# Substitutions in a nanobody against Actinomycetes immunity protein 51

The target was immunity protein 51 of an Actinomycetes polymorphic toxin system: MAERMTLGEVEGSHSLSFDCGDLPVDDVIVAAGHEPNGYFWEGVAHLVAPDLVPQLELDSEGGMFCAYGPRGVLEGLRRLLKPYLEDGPRIARLIATAESSGFEFPD

The starting binder was this nanobody (VHH): EVKLVESGGGLVQPGGSLRLSCAASGSISSFEVMGWYRQTPGKQRDLVADIDTDGDTVYGDSVKGRFTISRDNTKNTVYLQMNSLKPEDTAVYYCYGQDEDFQQYWGQGTQVTVSS

Structure prediction before any mutation:
Amino acid sequence: MAERMTLGEVEGSHSLSFDCGDLPVDDVIVAAGHEPNGYFWEGVAHLVAPDLVPQLELDSEGGMFCAYGPRGVLEGLRRLLKPYLEDGPRIARLIATAESSGFEFPD
Amino acid sequence: EVKLVESGGGLVQPGGSLRLSCAASGSISSFEVMGWYRQTPGKQRDLVADIDTDGDTVYGDSVKGRFTISRDNTKNTVYLQMNSLKPEDTAVYYCYGQDEDFQQYWGQGTQVTVSS
């Protein structure tokens, strides 16, 4: 079930990444007026994981979300992001709620 | 108003055990994820363990094999069994929950002190 997100390791350095631009929820994101790029997903991470993200280094690009940090923190982030990659209504509600509170996605 | 209330903290000797409980009260349907974070002075909160509604668990590297998380979904209650405690486990432990609308809820924290 986590096949879209990759938890990687090189010599004790851990990363969490996934490709952007081919997700089922992309049409919902575009319809809401946003670009479904790695920067948009950094915004989602800030919203759903505000206590984990300060422990990580976000280093995304247009085609990919990427975060570096301790493995346990990355596993937590993956857990919190997973439902939003898979569920259009859920990502739509997140966008609407976030914008009504003044949040600006960095996409 | 949703509140998370921790219990079970205290003073224990190295090698000992404690069991933390966290119960949610108030008008809430259910949490997608419940769990525990811990914090020492001057540091960020670290994930200790969490568990989703399917029973899938995540543990921080330093507690894996020693701590066990479980939950009772019918009561929005989560438990943390802490075995083989070390002085490094001394921290304030916070109960945590996230609902279906990405809203996050934190308890007030309970002190765990591992010392001889």
């Amino acid at each position: 079930m986590a096949e879209r997100m990759t938890l990687g390791e090189v010599e004790g350095s851990h990363s969490l990444s996934f490709d952007c631009g081919d997700l089922p929820v992309d049409d919902v994101i575009v319809a809401a007026g946003h670009e479904p790029n790695g920067y948009f997903w950094e915004g989602v991470a800030h919203l759903v994981a505000p206590d984990l993200v300060p422990q990580l280094e976000l280093d995304s690009e247009g085609g990919m979300f990427c975060a570096y940090g301790p493995r346990g923190v990355l596993e937590g982030l993956r857990r919190l992001l997973k439902p939003y990659l898979e569920d259009g209504p859920r990502i739509a509600r997140l966008i609407a709620t976030a914008e009504s509170s003044g949040f600006e996605f960095p996409d | 108003e949703v509140k998370l209330v921790e219990s079970g903290g205290g003073l224990v000797q190295p090698g000992g055990s404690l069991r933390l409980s966290c119960a949610a009260s108030g008008s809430i349907s259910s949490f997608e994820v419940m769990g525990w974070y811990r914090q020492t002075p001057g540091k960020q909160r670290d994930l200790v363990a969490d568990i989703d509604t399917d029973g899938d668990t995540v543990y921080g590297d330093s507690v894996k094999g020693r701590f066990t998380i479980s939950r009772d979904n019918t009561k929005n209650t989560v438990y943390l069994q802490m075995n083989s405690l070390k002085p490094e486990d001394t921290a304030v432990y916070y109960c945590y929950g996230q609902d279906e609308d990405f809203q996050q809820y934190w308890g007030q924290g309970t002190q765990v002190t591992v010392s001889s």

The site was mostly helical. Target L47, V48, L94 and T97 formed a largely nonpolar patch for binder F102, while target R79, R90 and R93 paired with acidic residues in the binder's CDR loops. The nanobody framework also took part, lying against target D51, L52, Q55, R71 and G76. Numbering is sequential along each chain and follows no antibody scheme.

All structures and effects here were computed, with predicted complexes judged at their interface, and nothing was measured. Each mutant was compared with its parent sequence, the best design up to that point.

## E32H, D52S and Y96W

Together, these substitutions were predicted to strengthen binding greatly, and the mutant became the parent sequence. In CDR3, W96 rested against target L80, which tyrosine had only grazed, plausibly because the larger indole reached further. H32 in CDR1 gave up a salt bridge to target R90, and S52 in CDR2 gave up one to target R79, while binder E100 gained one to R90. The gain could not be assigned to any single substitution.

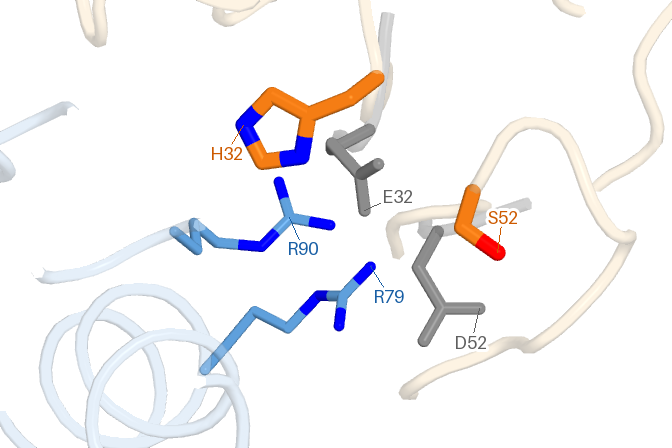
E32H and D52S beside target R79 and R90, with old side chains in gray, new ones in orange and target residues in blue. In every panel, a dashed line is a polar contact in that particular model; the description keeps to bonds found in a majority of the models.

## Q104S

Predicted binding was much weaker with Q104S. The CDR3 glutamine had hydrogen-bonded to the backbone of target V48 and leaned on target P50. Serine was probably too short to do the same, although the mutant could not be placed reliably enough to check.

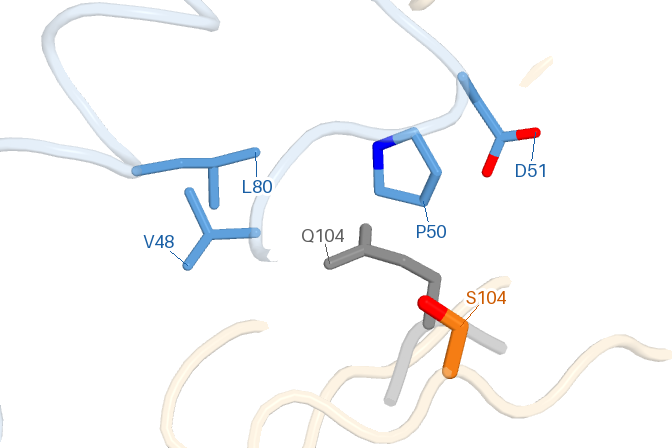
Q104S with target V48, P50, D51 and L80.

## I28L, W96Y and Q104E

The calculation strongly disfavored this combination and gave no dependable complex. Binder I28 in CDR1 had made no consistent contact, so suspicion fell on CDR3. W96Y shrank the ring against target L80, and Q104E may have put a negative charge too near target D51.

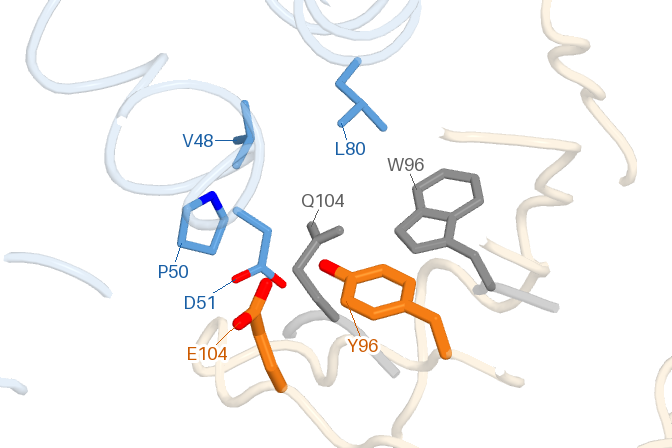
Q104E and W96Y with target V48, P50, D51 and L80.

## H32D and W96Y

This pair left predicted binding about the same, so the parent sequence was kept. Binder D32 formed a salt bridge with target R90, which histidine had hardly reached, but Y96 lost the contact with target L80 and binder E100 lost its bridge to R90. Packing also shifted elsewhere, and gains and losses may have cancelled.

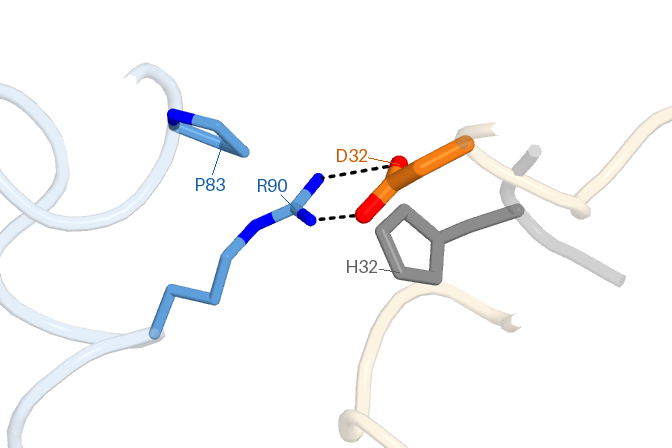
H32D with target P83 and R90.

## V33K

The modelled interaction got much weaker with V33K in CDR1. Valine had lightly touched target R79, whereas lysine skimmed target V48, L80 and Y84 in a shifted binding orientation. Binder R45 gained a salt bridge to target D51, but binder D50 and D61 lost theirs to target R79 and R71. A long cation likely fitted poorly beside an arginine.

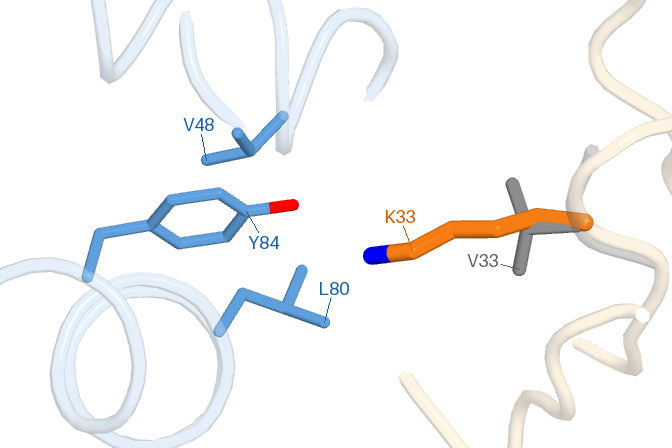
V33K with target V48, L80 and Y84, the old binder superimposed on the new pose.

## H32D

Alone, H32D was predicted to strengthen binding, and it was carried forward. The aspartate turned a marginal contact with target R90 into a salt bridge, as suits a carboxylate facing arginine. Elsewhere, binder Y37 met target D51, and binder D61 lost its bridge to target R71. Since the same substitution had brought no gain alongside W96Y, tryptophan appeared to be the better residue at binder position 96.

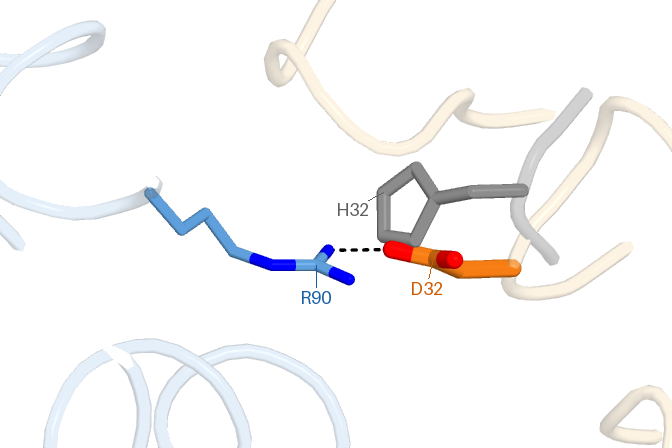
H32D with target R90.

## D50S and F102N

This mutant was far inferior by the score, and its placement on the target was uncertain. D50S removed the CDR2 charge that had paired with target R79. F102N put a small polar amide where a CDR3 ring had covered target L47, V48, L94 and T97. Either loss could have contributed.

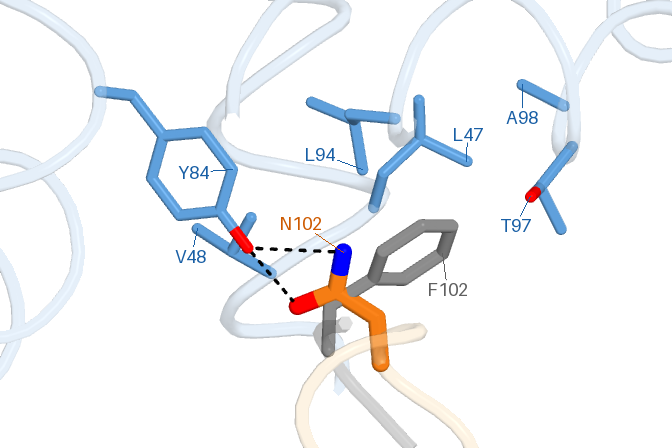
F102N with target L47, V48, Y84, L94, T97 and A98.

## S52P and W96G

These substitutions were predicted to weaken binding sharply. In the parent sequence, S52 lay against target R79 and W96 against target L80, but no trustworthy arrangement emerged for the mutant. Glycine removed the whole indole, and proline may have distorted the CDR2 backbone.

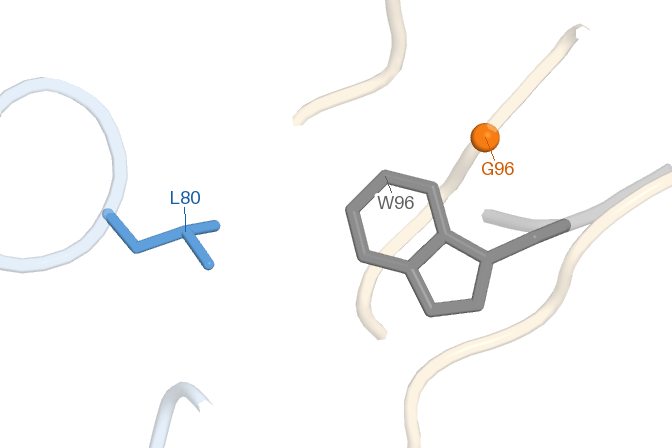
W96G with target L80.

## V33I

V33I made predicted binding much weaker. Isoleucine pressed more fully on target R79 than valine had, but binder Y37 came away from target D51 and L52, and binder V58 from target E75. New framework contacts around target G72, V73 and E75 apparently did not compensate. With lysine also disfavored, the position seemed to have little room beyond valine.

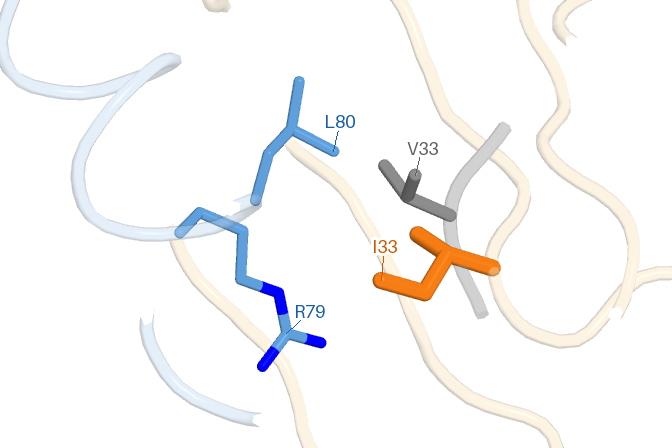
V33I with target R79 and L80.

## E100S

The modelled interaction was essentially unchanged by E100S, which was not adopted. This CDR3 residue lost its salt bridge to target R90 but kept a backbone hydrogen bond with it. The charge may have been dispensable because binder D32 already paired with that arginine.

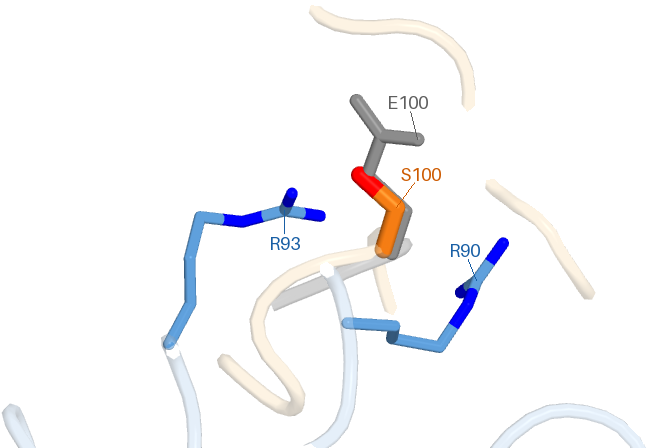
E100S with target R90 and R93.

## V58T

V58T in CDR2 was heavily disfavored by the calculation. Valine had lain against target E75 and R79; threonine kept the first contact and hydrogen-bonded to R79. Binder D61 traded a hydrogen bond to the target G72 backbone for a salt bridge to target R71, and binder E100 lost its bridge to target R90. Burying a hydroxyl may have been costly, but the contacts did not clearly explain so large a drop.

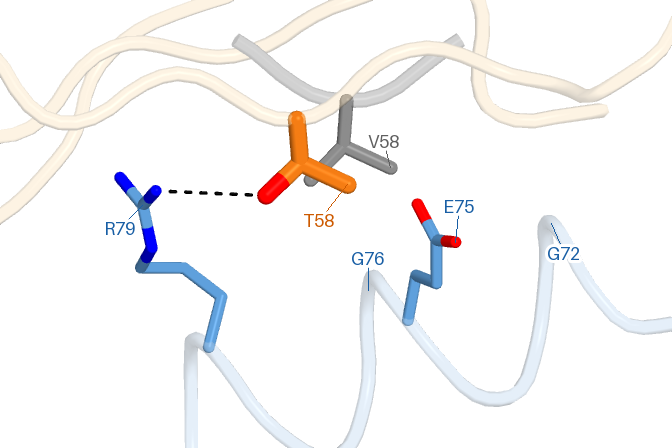
V58T with target G72, E75, G76 and R79.

## D50T

By the score, D50T was about level with the parent sequence, which stayed in place. Threonine made no stable contact where aspartate had formed a salt bridge to target R79. Binder D56 also lost its backbone hydrogen bond with R79, while binder V33 gained contact with target L80. This tolerance pointed to F102N as the likelier problem in the D50S and F102N mutant, though serine was never tested alone.

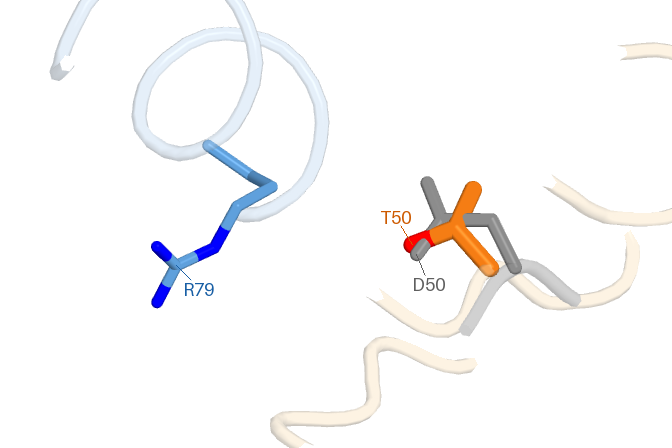
D50T with target R79.

## D32P, V58S and Q104K

Predicted binding was far weaker for this mutant, and no convincing complex was found. The substitutions removed the carboxylate paired with target R90, the nonpolar side chain against target E75 and R79, and the glutamine on target P50. Their separate costs could not be resolved.

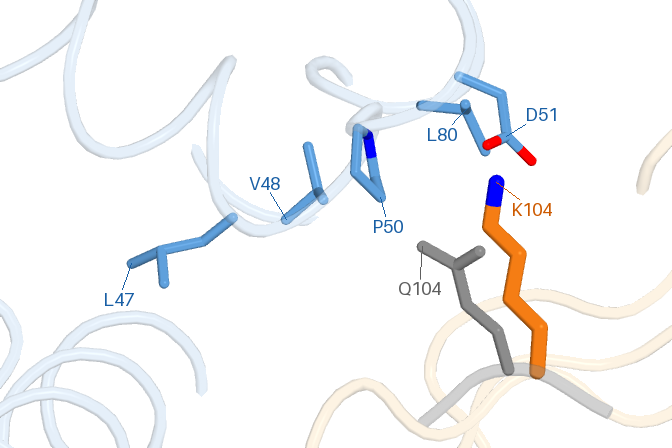
Q104K with target L47, V48, P50, D51 and L80.

## S52G and D56S

The modelled interaction got stronger with this CDR2 pair, and both entered the parent sequence. Binder S56 kept the backbone hydrogen bond that aspartate had made with target R79 and added a side-chain hydrogen bond to it. G52 only brushed R79, where serine had sat against it. Glycine may have given the arginine room to meet the new hydroxyl, but neither substitution was tested alone.

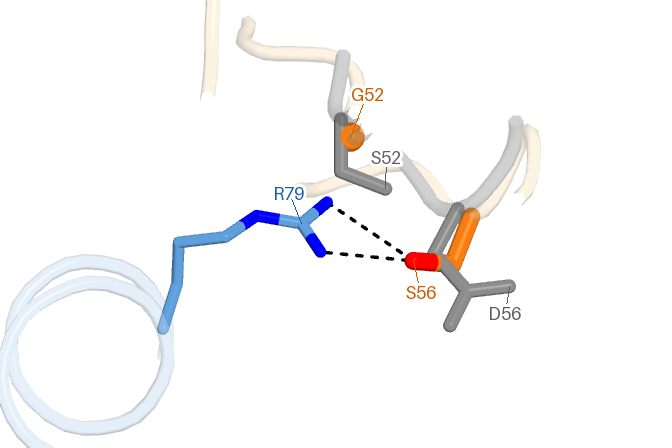
D56S and S52G with target R79.

## D32N, S56V and V58A

This combination was predicted to weaken binding greatly, and its bound geometry was unreliable. Binder N32 lacked the charge for target R90, V56 lacked the hydroxyl for target R79, and A58 offered less surface to target E75. Any of these might have mattered.

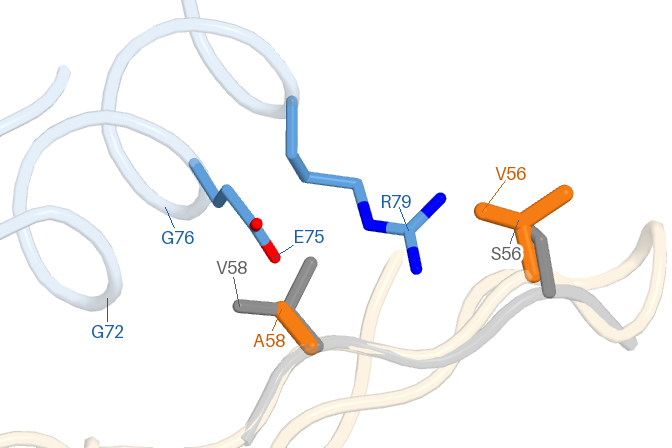
V58A and S56V with target G72, E75, G76 and R79, the mutant superimposed on the earlier design's pose.

## S56W, E100Q and F102I

The calculation strongly disfavored this mutant. Binder W56 kept only the backbone hydrogen bond with target R79. Q100 lost the salt bridge to target R90 and the backbone hydrogen bonds with target Y84 and R90. I102 still met target L47 but no longer V48, L94 or T97, suggesting that a branched aliphatic side chain could not cover the patch as the ring had.

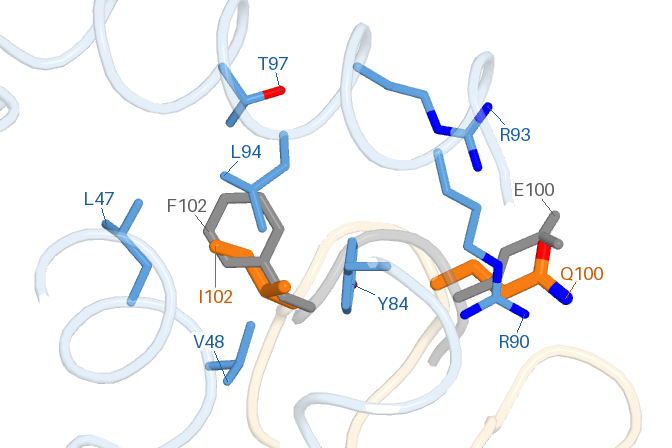
F102I and E100Q with target L47, V48, Y84, R90, R93, L94 and T97.

## The final design

The best design was the mutant that added S52G and D56S. It differed from the start by E32D, D52G, D56S and Y96W, and its predicted binding was much stronger, with a confidently modelled interface.

Final sequence: EVKLVESGGGLVQPGGSLRLSCAASGSISSFDVMGWYRQTPGKQRDLVADIGTDGSTVYGDSVKGRFTISRDNTKNTVYLQMNSLKPEDTAVYYCWGQDEDFQQYWGQGTQVTVSS

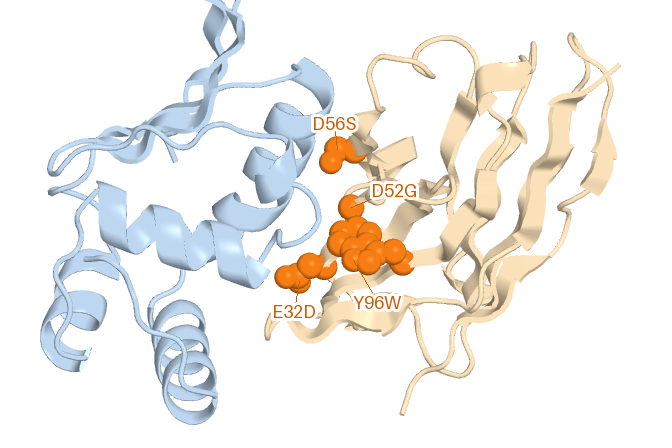
The whole final complex, with the target in pale blue, the binder in pale orange and side chains that differ from the start as orange spheres.

## What this target wanted from a binder

The predictions favored aromatic CDR3 residues on the target's nonpolar surface: binder W96 on target L80, and binder F102 across target L47, V48, L94 and T97. The case for F102 came only from combined substitutions. Single substitutions supported glutamine at binder 104, beside target P50, and valine at binder 33 and 58, against target R79 and E75.

The target's arginines did not all need acidic partners. Aspartate at binder 32 was favored opposite target R90, whereas target R79 was better served by the small, neutral binder pair G52 and S56. The charges on binder D50 and E100 were each dispensable. Binder D101 paired with target R93, binder Q98 bonded to the target V48 backbone, and framework Y37 and W106 lay on target D51, but none was varied.

The calculation disfavored enlarging binder position 33, making 58 polar or shortening 104, as well as every combination that removed the ring at 96 or 102. Even the conservative V33I and V58T carried large predicted penalties, despite each making a new contact.